# Mutants of a minibinder against a Vibrio glycosyltransferase

The target was a glycosyltransferase from an unclassified Vibrio, possibly a single domain of it. Its site comprised several helices and neighbouring loops, mixing hydrophobic and charged side chains.

Target sequence: VLYWGHHYTVSISEKVQEELVKFMPRYQHKYRVVHNGVDLNRFPMTAKQAHDLSEKATINIGMVGRLHEHKDHETLIHAIAKLPECYHLHLAGDGERKASLQRLAQSLNVLSRVHFHGVVSDIPLFLSDMDIYVQSSHVEGFGLAAVEAMAAGLPVLSSDVPGLDEVTGSSEYLFEVGDSNLLAQKVAELCED

The starting design, a 63-residue minibinder with three helices: SPSRRRRRQFRSLLRALVKIMMKEIPGFTEEEAEEILRILIRLGMSPQEIYETVREIVEILSQ

All structures and binding effects here were inferred by computation, not observed. Each mutant altered the binder and was compared with its parent, the best design so far, called the incumbent.

## 1. Position 43

The first mutant had lysine in place of Leu43, which lay in helix 2 against the target's Lys15, Val16 and Glu19. Its predicted interface was about equal to the incumbent's, so leucine stayed. Lysine kept Val16 and formed a salt bridge with Glu19, perhaps offsetting the lost packing.

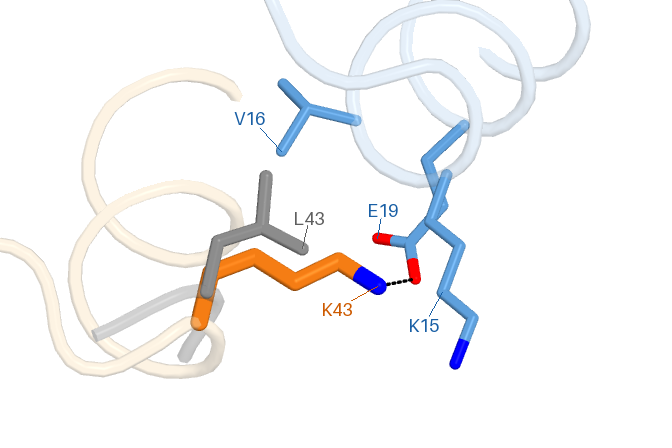
Lysine (orange) in place of Leu43 (gray), with target Lys15, Val16 and Glu19 (blue). These views use one predicted model apiece and draw its polar contacts as dashes; the text goes by what most predictions agree on, which may be fewer bonds.

## 2. Position 51

Isoleucine went in place of Tyr51, a helix 3 residue resting on target Val147, Glu148 and Ala151. The mutation reduced predicted binding and was dropped. The mutant could not be placed reliably; a short, branched side chain may have failed to cover the surface that the ring had.

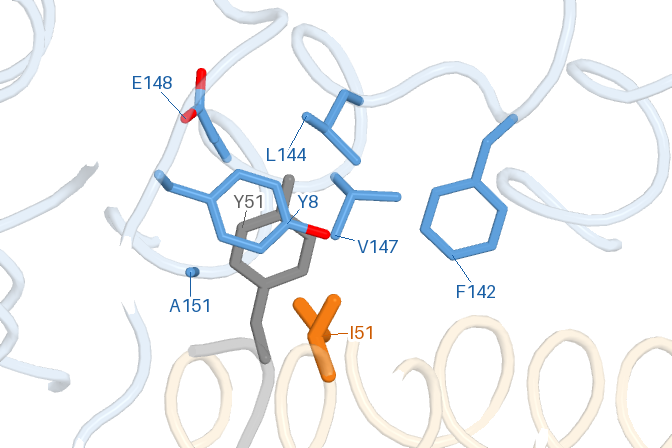
Isoleucine in place of Tyr51, with target Val147, Glu148 and Ala151.

## 3. Positions 28 and 60

This mutant combined serine in place of Phe28, a loop residue touching target Met24 and Tyr27, with tryptophan in place of Ile60, which met target Ile12, Lys30 and Tyr31 from helix 3. Its computed affinity came out behind, and neither mutation was kept. No dependable bound structure emerged. Lost aromatic packing or crowding by tryptophan could have been responsible.

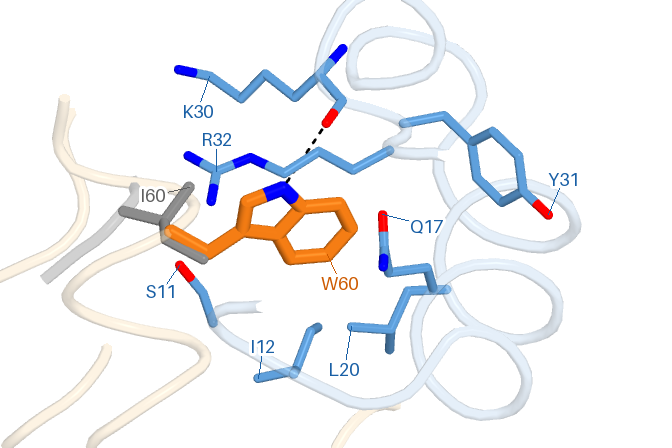
Tryptophan in place of Ile60, with target Ile12, Lys30 and Tyr31.

## 4. Position 48

Tyrosine was tried in place of Gln48, which touched target Met45 from early in helix 3. The modelled interface was far better, and this mutant became the incumbent. Tyr48 packed against target Pro124, Glu148, Ala151 and Ala152, hydrogen-bonded to Glu148, and made a backbone-to-backbone hydrogen bond with Ala151. Binder Gln9 also gained a hydrogen bond, although other helix 1 contacts lapsed. The tyrosine probably suited this patch by covering small nonpolar residues while offering the glutamate a polar partner.

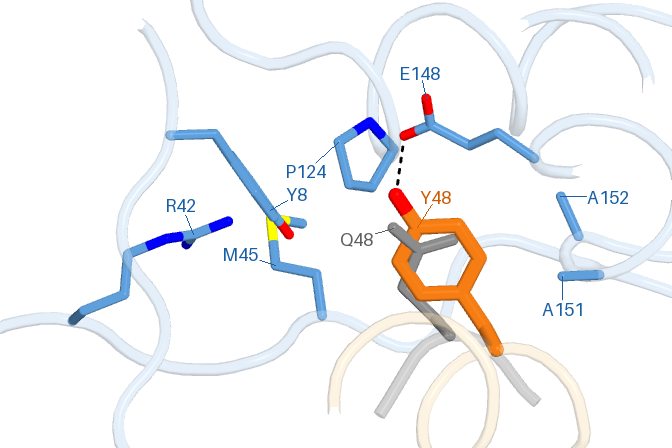
Tyrosine in place of Gln48, with target Met45, Pro124, Glu148, Ala151 and Ala152.

## 5. Position 48

Next came phenylalanine in place of Tyr48, the residue bonded to target Glu148 and Ala151. Predicted binding fell sharply, so tyrosine remained. The binding geometry was uncertain, but the two side chains differ only by a hydroxyl, which suggested that its hydrogen bond to Glu148 mattered.

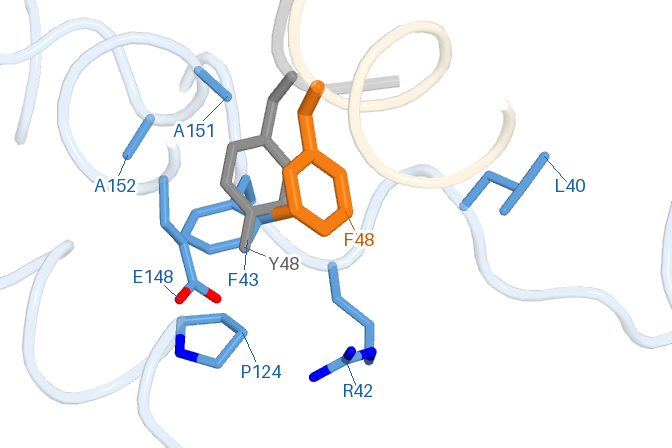
Phenylalanine in place of Tyr48, with target Pro124, Glu148 and Ala151.

## 6. Positions 9 and 51

Isoleucine went in place of Gln9 in helix 1, and phenylalanine in place of Tyr51. On the target, the glutamine had touched Met150 and bonded to the Leu154 backbone, while the tyrosine had met Trp4, Val147, Glu148 and Ala151. Expected affinity came out ahead, and both mutations were carried forward. Ile9 lay against target Met150, Gly153, Leu154 and Pro155, and Phe51 kept all the ring's partners except Trp4. Broader nonpolar packing by helix 1 was a plausible cause, but neither mutation was tested alone.

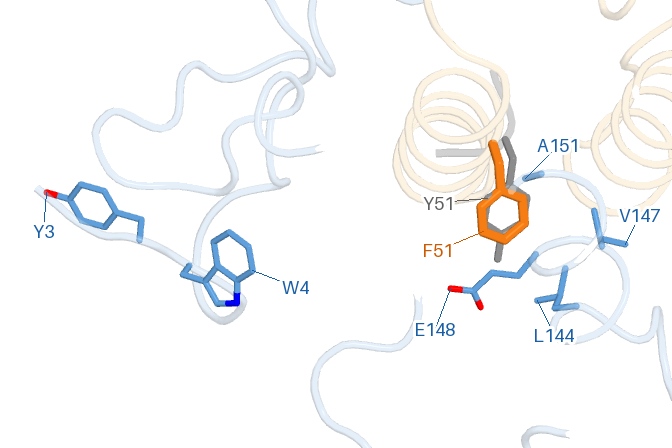
Phenylalanine in place of Tyr51, with target Trp4, Val147, Glu148 and Ala151.

## 7. Position 23

Arginine was put in place of Lys23, a helix 1 residue without a consistent target partner. The computed interface roughly matched the incumbent's, and lysine stayed. Arginine reached target Phe142 and hydrogen-bonded to the Gly141 backbone, perhaps gaining only enough to pay for ordering a flexible side chain.

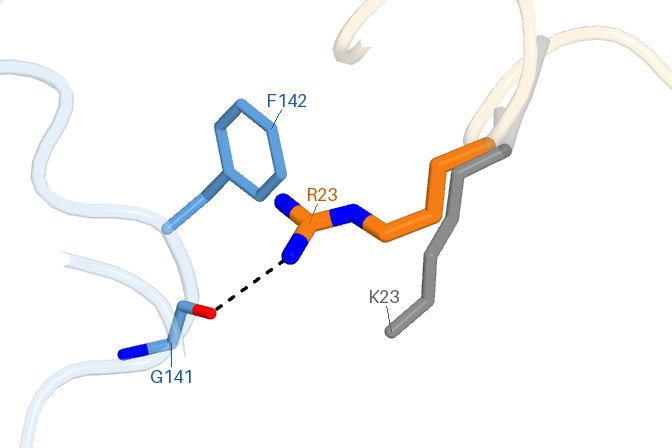
Arginine in place of Lys23, with target Gly141 and Phe142.

## 8. Position 63

This mutant had glycine in place of the terminal Gln63, whose backbone hydrogen-bonded to target Lys30. It did essentially nothing to predicted binding and was set aside. Glycine only grazed Lys30, suggesting that the terminal bond contributed little.

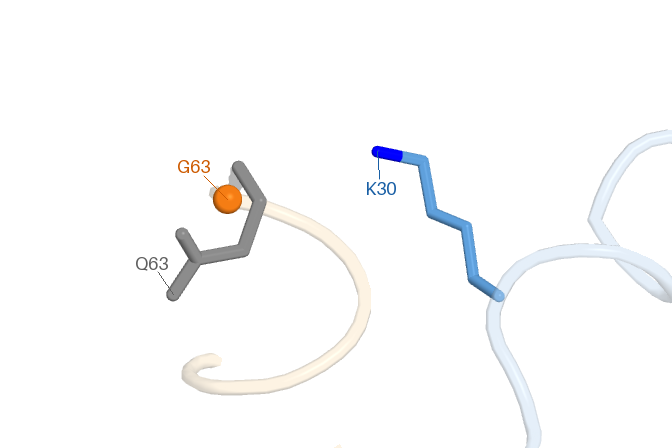
Glycine in place of Gln63, with target Lys30.

## 9. Position 20

Tyrosine went in place of Ile20 in helix 1, which in the incumbent touched target Val147. Modelled affinity came out ahead, making this the new incumbent. Tyr20 rested on target Phe142 and Leu144, while binder Lys19 regained Phe142 and bonded to the backbone of target Glu166. The larger ring probably reached this hydrophobic patch more fully.

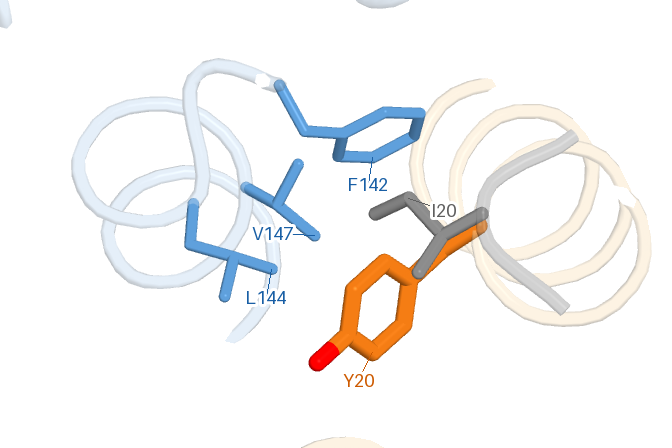
Tyrosine in place of Ile20, with target Phe142, Leu144 and Val147.

## 10. Position 49

Leucine was tried in place of Glu49, which met target Leu40 from helix 3. The predicted interface was about as good as before, so glutamate remained. Leucine touched the same residue, and its greater hydrophobicity apparently added little.

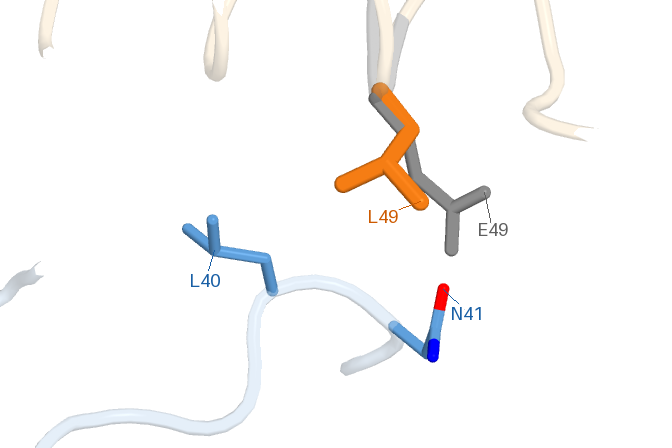
Leucine in place of Glu49, with target Leu40 and Asn41.

## 11. Positions 28 and 51

Methionine in place of Phe28 was paired with histidine in place of Phe51. The first ring had covered target Met24 and Tyr27, the second Val147, Glu148 and Ala151. Together the mutations reduced computed binding and were dropped. Met28 only brushed its partners, whereas His51 kept its own. Looser loop packing or the more polar ring could have explained the loss.

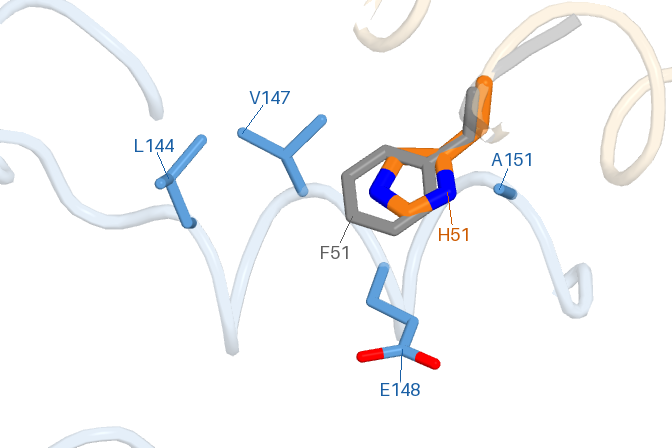
Histidine in place of Phe51, with target Val147, Glu148 and Ala151.

## 12. Positions 16 and 51

Leucine went in place of Ala16, which faced target Val147 and Val167 from helix 1, and serine in place of Phe51, which covered target Val147, Glu148 and Ala151. Predicted affinity came out far behind, and the incumbent stood. No reliable arrangement was found. Leucine may have crowded a tight spot, or serine left a gap; the effects could not be separated.

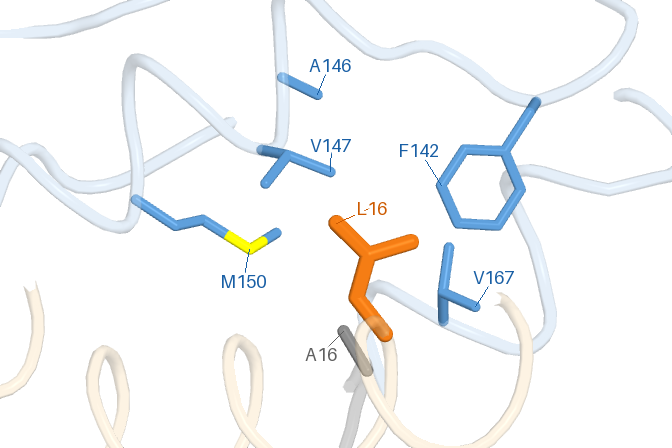
Leucine in place of Ala16, with target Val147, Met150 and Val167.

## 13. Position 2

Leucine was put in place of Pro2, at the start of helix 1 and without lasting target contact. The modelled interface was about level with the incumbent's, and proline stayed. Leucine found no regular partner either, probably lying outside the interface.

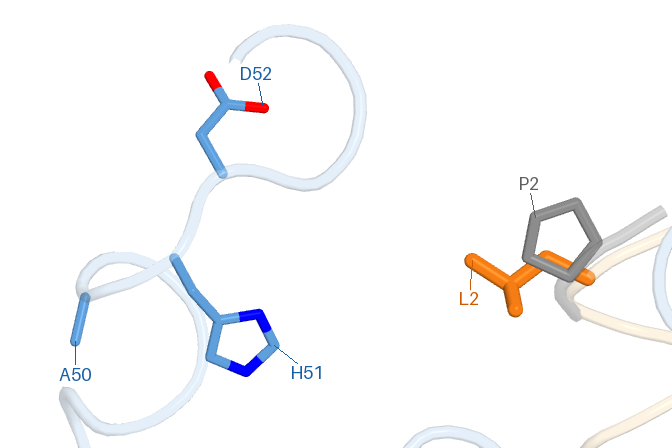
Leucine in place of Pro2, with target Ala50, His51 and Asp52.

## 14. Position 56

This mutant had alanine in place of Glu56, which touched target Val34 from helix 3. Expected binding hardly changed, so glutamate was retained. Alanine merely skimmed target Val10 and Ile12, suggesting that the Val34 contact was dispensable.

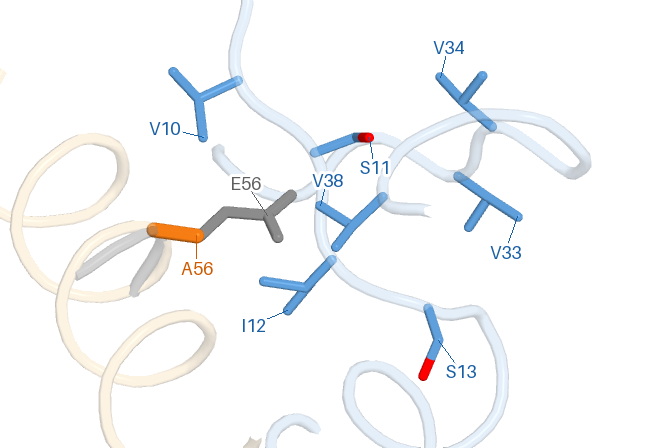
Alanine in place of Glu56, with target Val10, Ile12 and Val34.

## 15. Position 47

Lysine went in place of Pro47, which met target Ala151 at the start of helix 3. Computed affinity came out behind, and proline stayed. Lysine still touched Ala151, so the contacts did not explain the result. Proline's rigidity may have helped to position the neighbouring binder Tyr48.

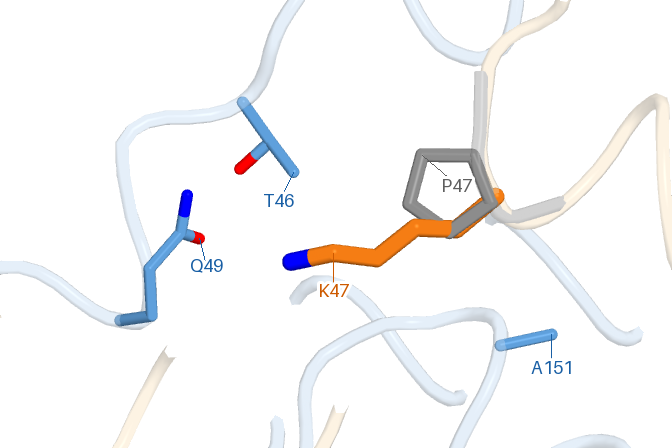
Lysine in place of Pro47, with target Thr46, Gln49 and Ala151.

## 16. Position 35

Lysine was tried in place of Glu35, which lay on target Phe23 from helix 2. The predicted interface was about equal, leaving the incumbent unchanged. Lysine lay on the same ring, so the sign of the charge seemed unimportant.

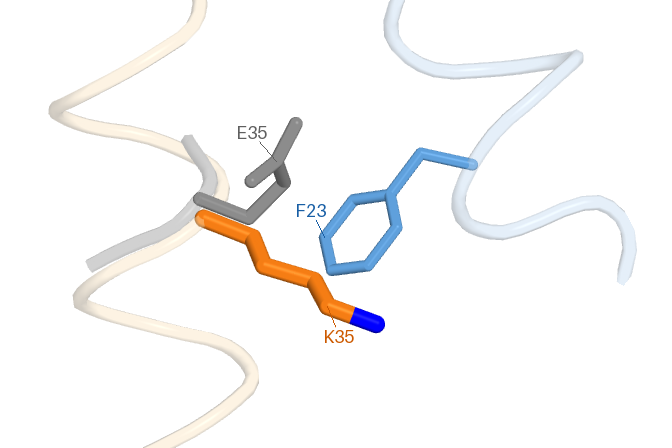
Lysine in place of Glu35, with target Phe23.

## 17. Positions 9 and 35

Methionine went in place of both Ile9, which touched target Met150, Gly153, Leu154 and Pro155, and Glu35, which touched target Phe23. The pair greatly reduced modelled binding and was discarded. Met9 held only Leu154 and Pro155, while Met35 kept Phe23. Binder Arg5 and Lys19 lost hydrogen bonds to the target backbone, and binder Glu32 left Phe23. Since position 35 had tolerated lysine, a poorer fit at position 9 seemed likelier, though this was unproven.

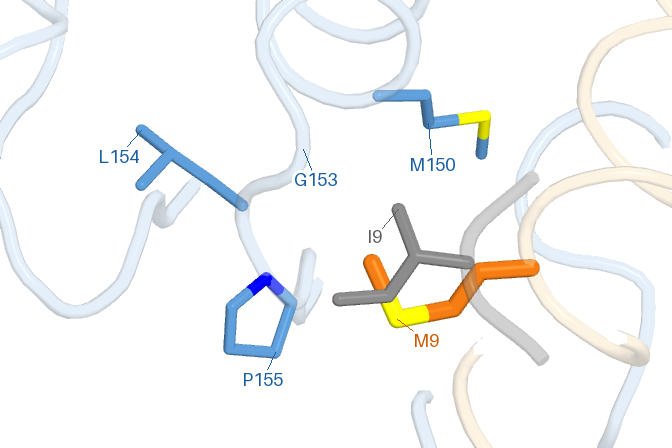
Methionine in place of Ile9, with target Met150, Gly153, Leu154 and Pro155.

## 18. Position 40

Phenylalanine was put in place of the binder's Leu40, which met target Val16 from helix 2. Predicted affinity came out even, and leucine stayed. The ring kept Val16 while binder Ile60 lost target Tyr31, so the extra bulk apparently brought no advantage.

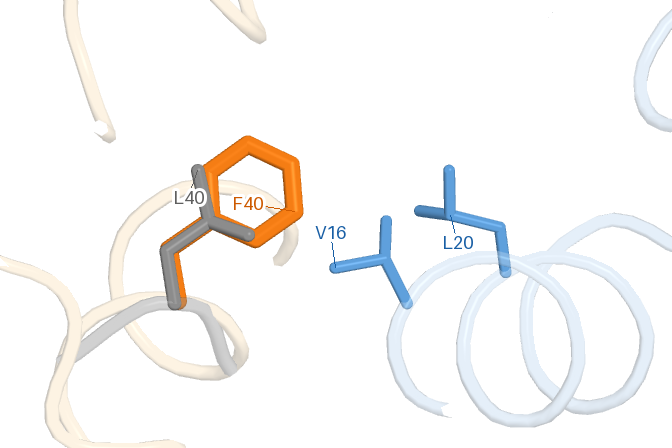
Phenylalanine in place of binder Leu40, with target Val16 and Leu20.

## The overall best and what the target favored

Mutant 9 was the best design, predicted to bind far better than the start. It carried isoleucine in place of Gln9, tyrosine in place of both Ile20 and Gln48, and phenylalanine in place of Tyr51.

Final sequence: SPSRRRRRIFRSLLRALVKYMMKEIPGFTEEEAEEILRILIRLGMSPYEIFETVREIVEILSQ

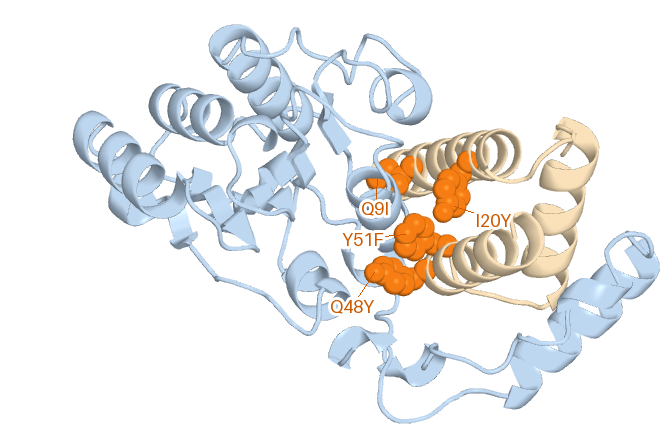
The final complex, with the target pale blue, the binder pale orange and side chains differing from the start as orange spheres.

The predictions most clearly favored tyrosine at binder position 48, with a ring to pack and a hydroxyl to offer target Glu148. They also favored tyrosine at 20, against target Phe142 and Leu144, phenylalanine or tyrosine at 51, over target Val147 and Ala151, and proline at 47. Paired mutations gave less certain support to isoleucine at 9, a small residue at 16, phenylalanine at 28 and isoleucine at 60. The single mutations at 2, 23, 35, 40, 43, 49, 56 and 63 mattered little, even when they added a polar contact.

The predictions argued against removing the hydroxyl at 48, the ring at 51 or the proline at 47 and, more tentatively, against methionine at 9, histidine at 51, extra bulk at 16 or 60, and loss of the ring at 28.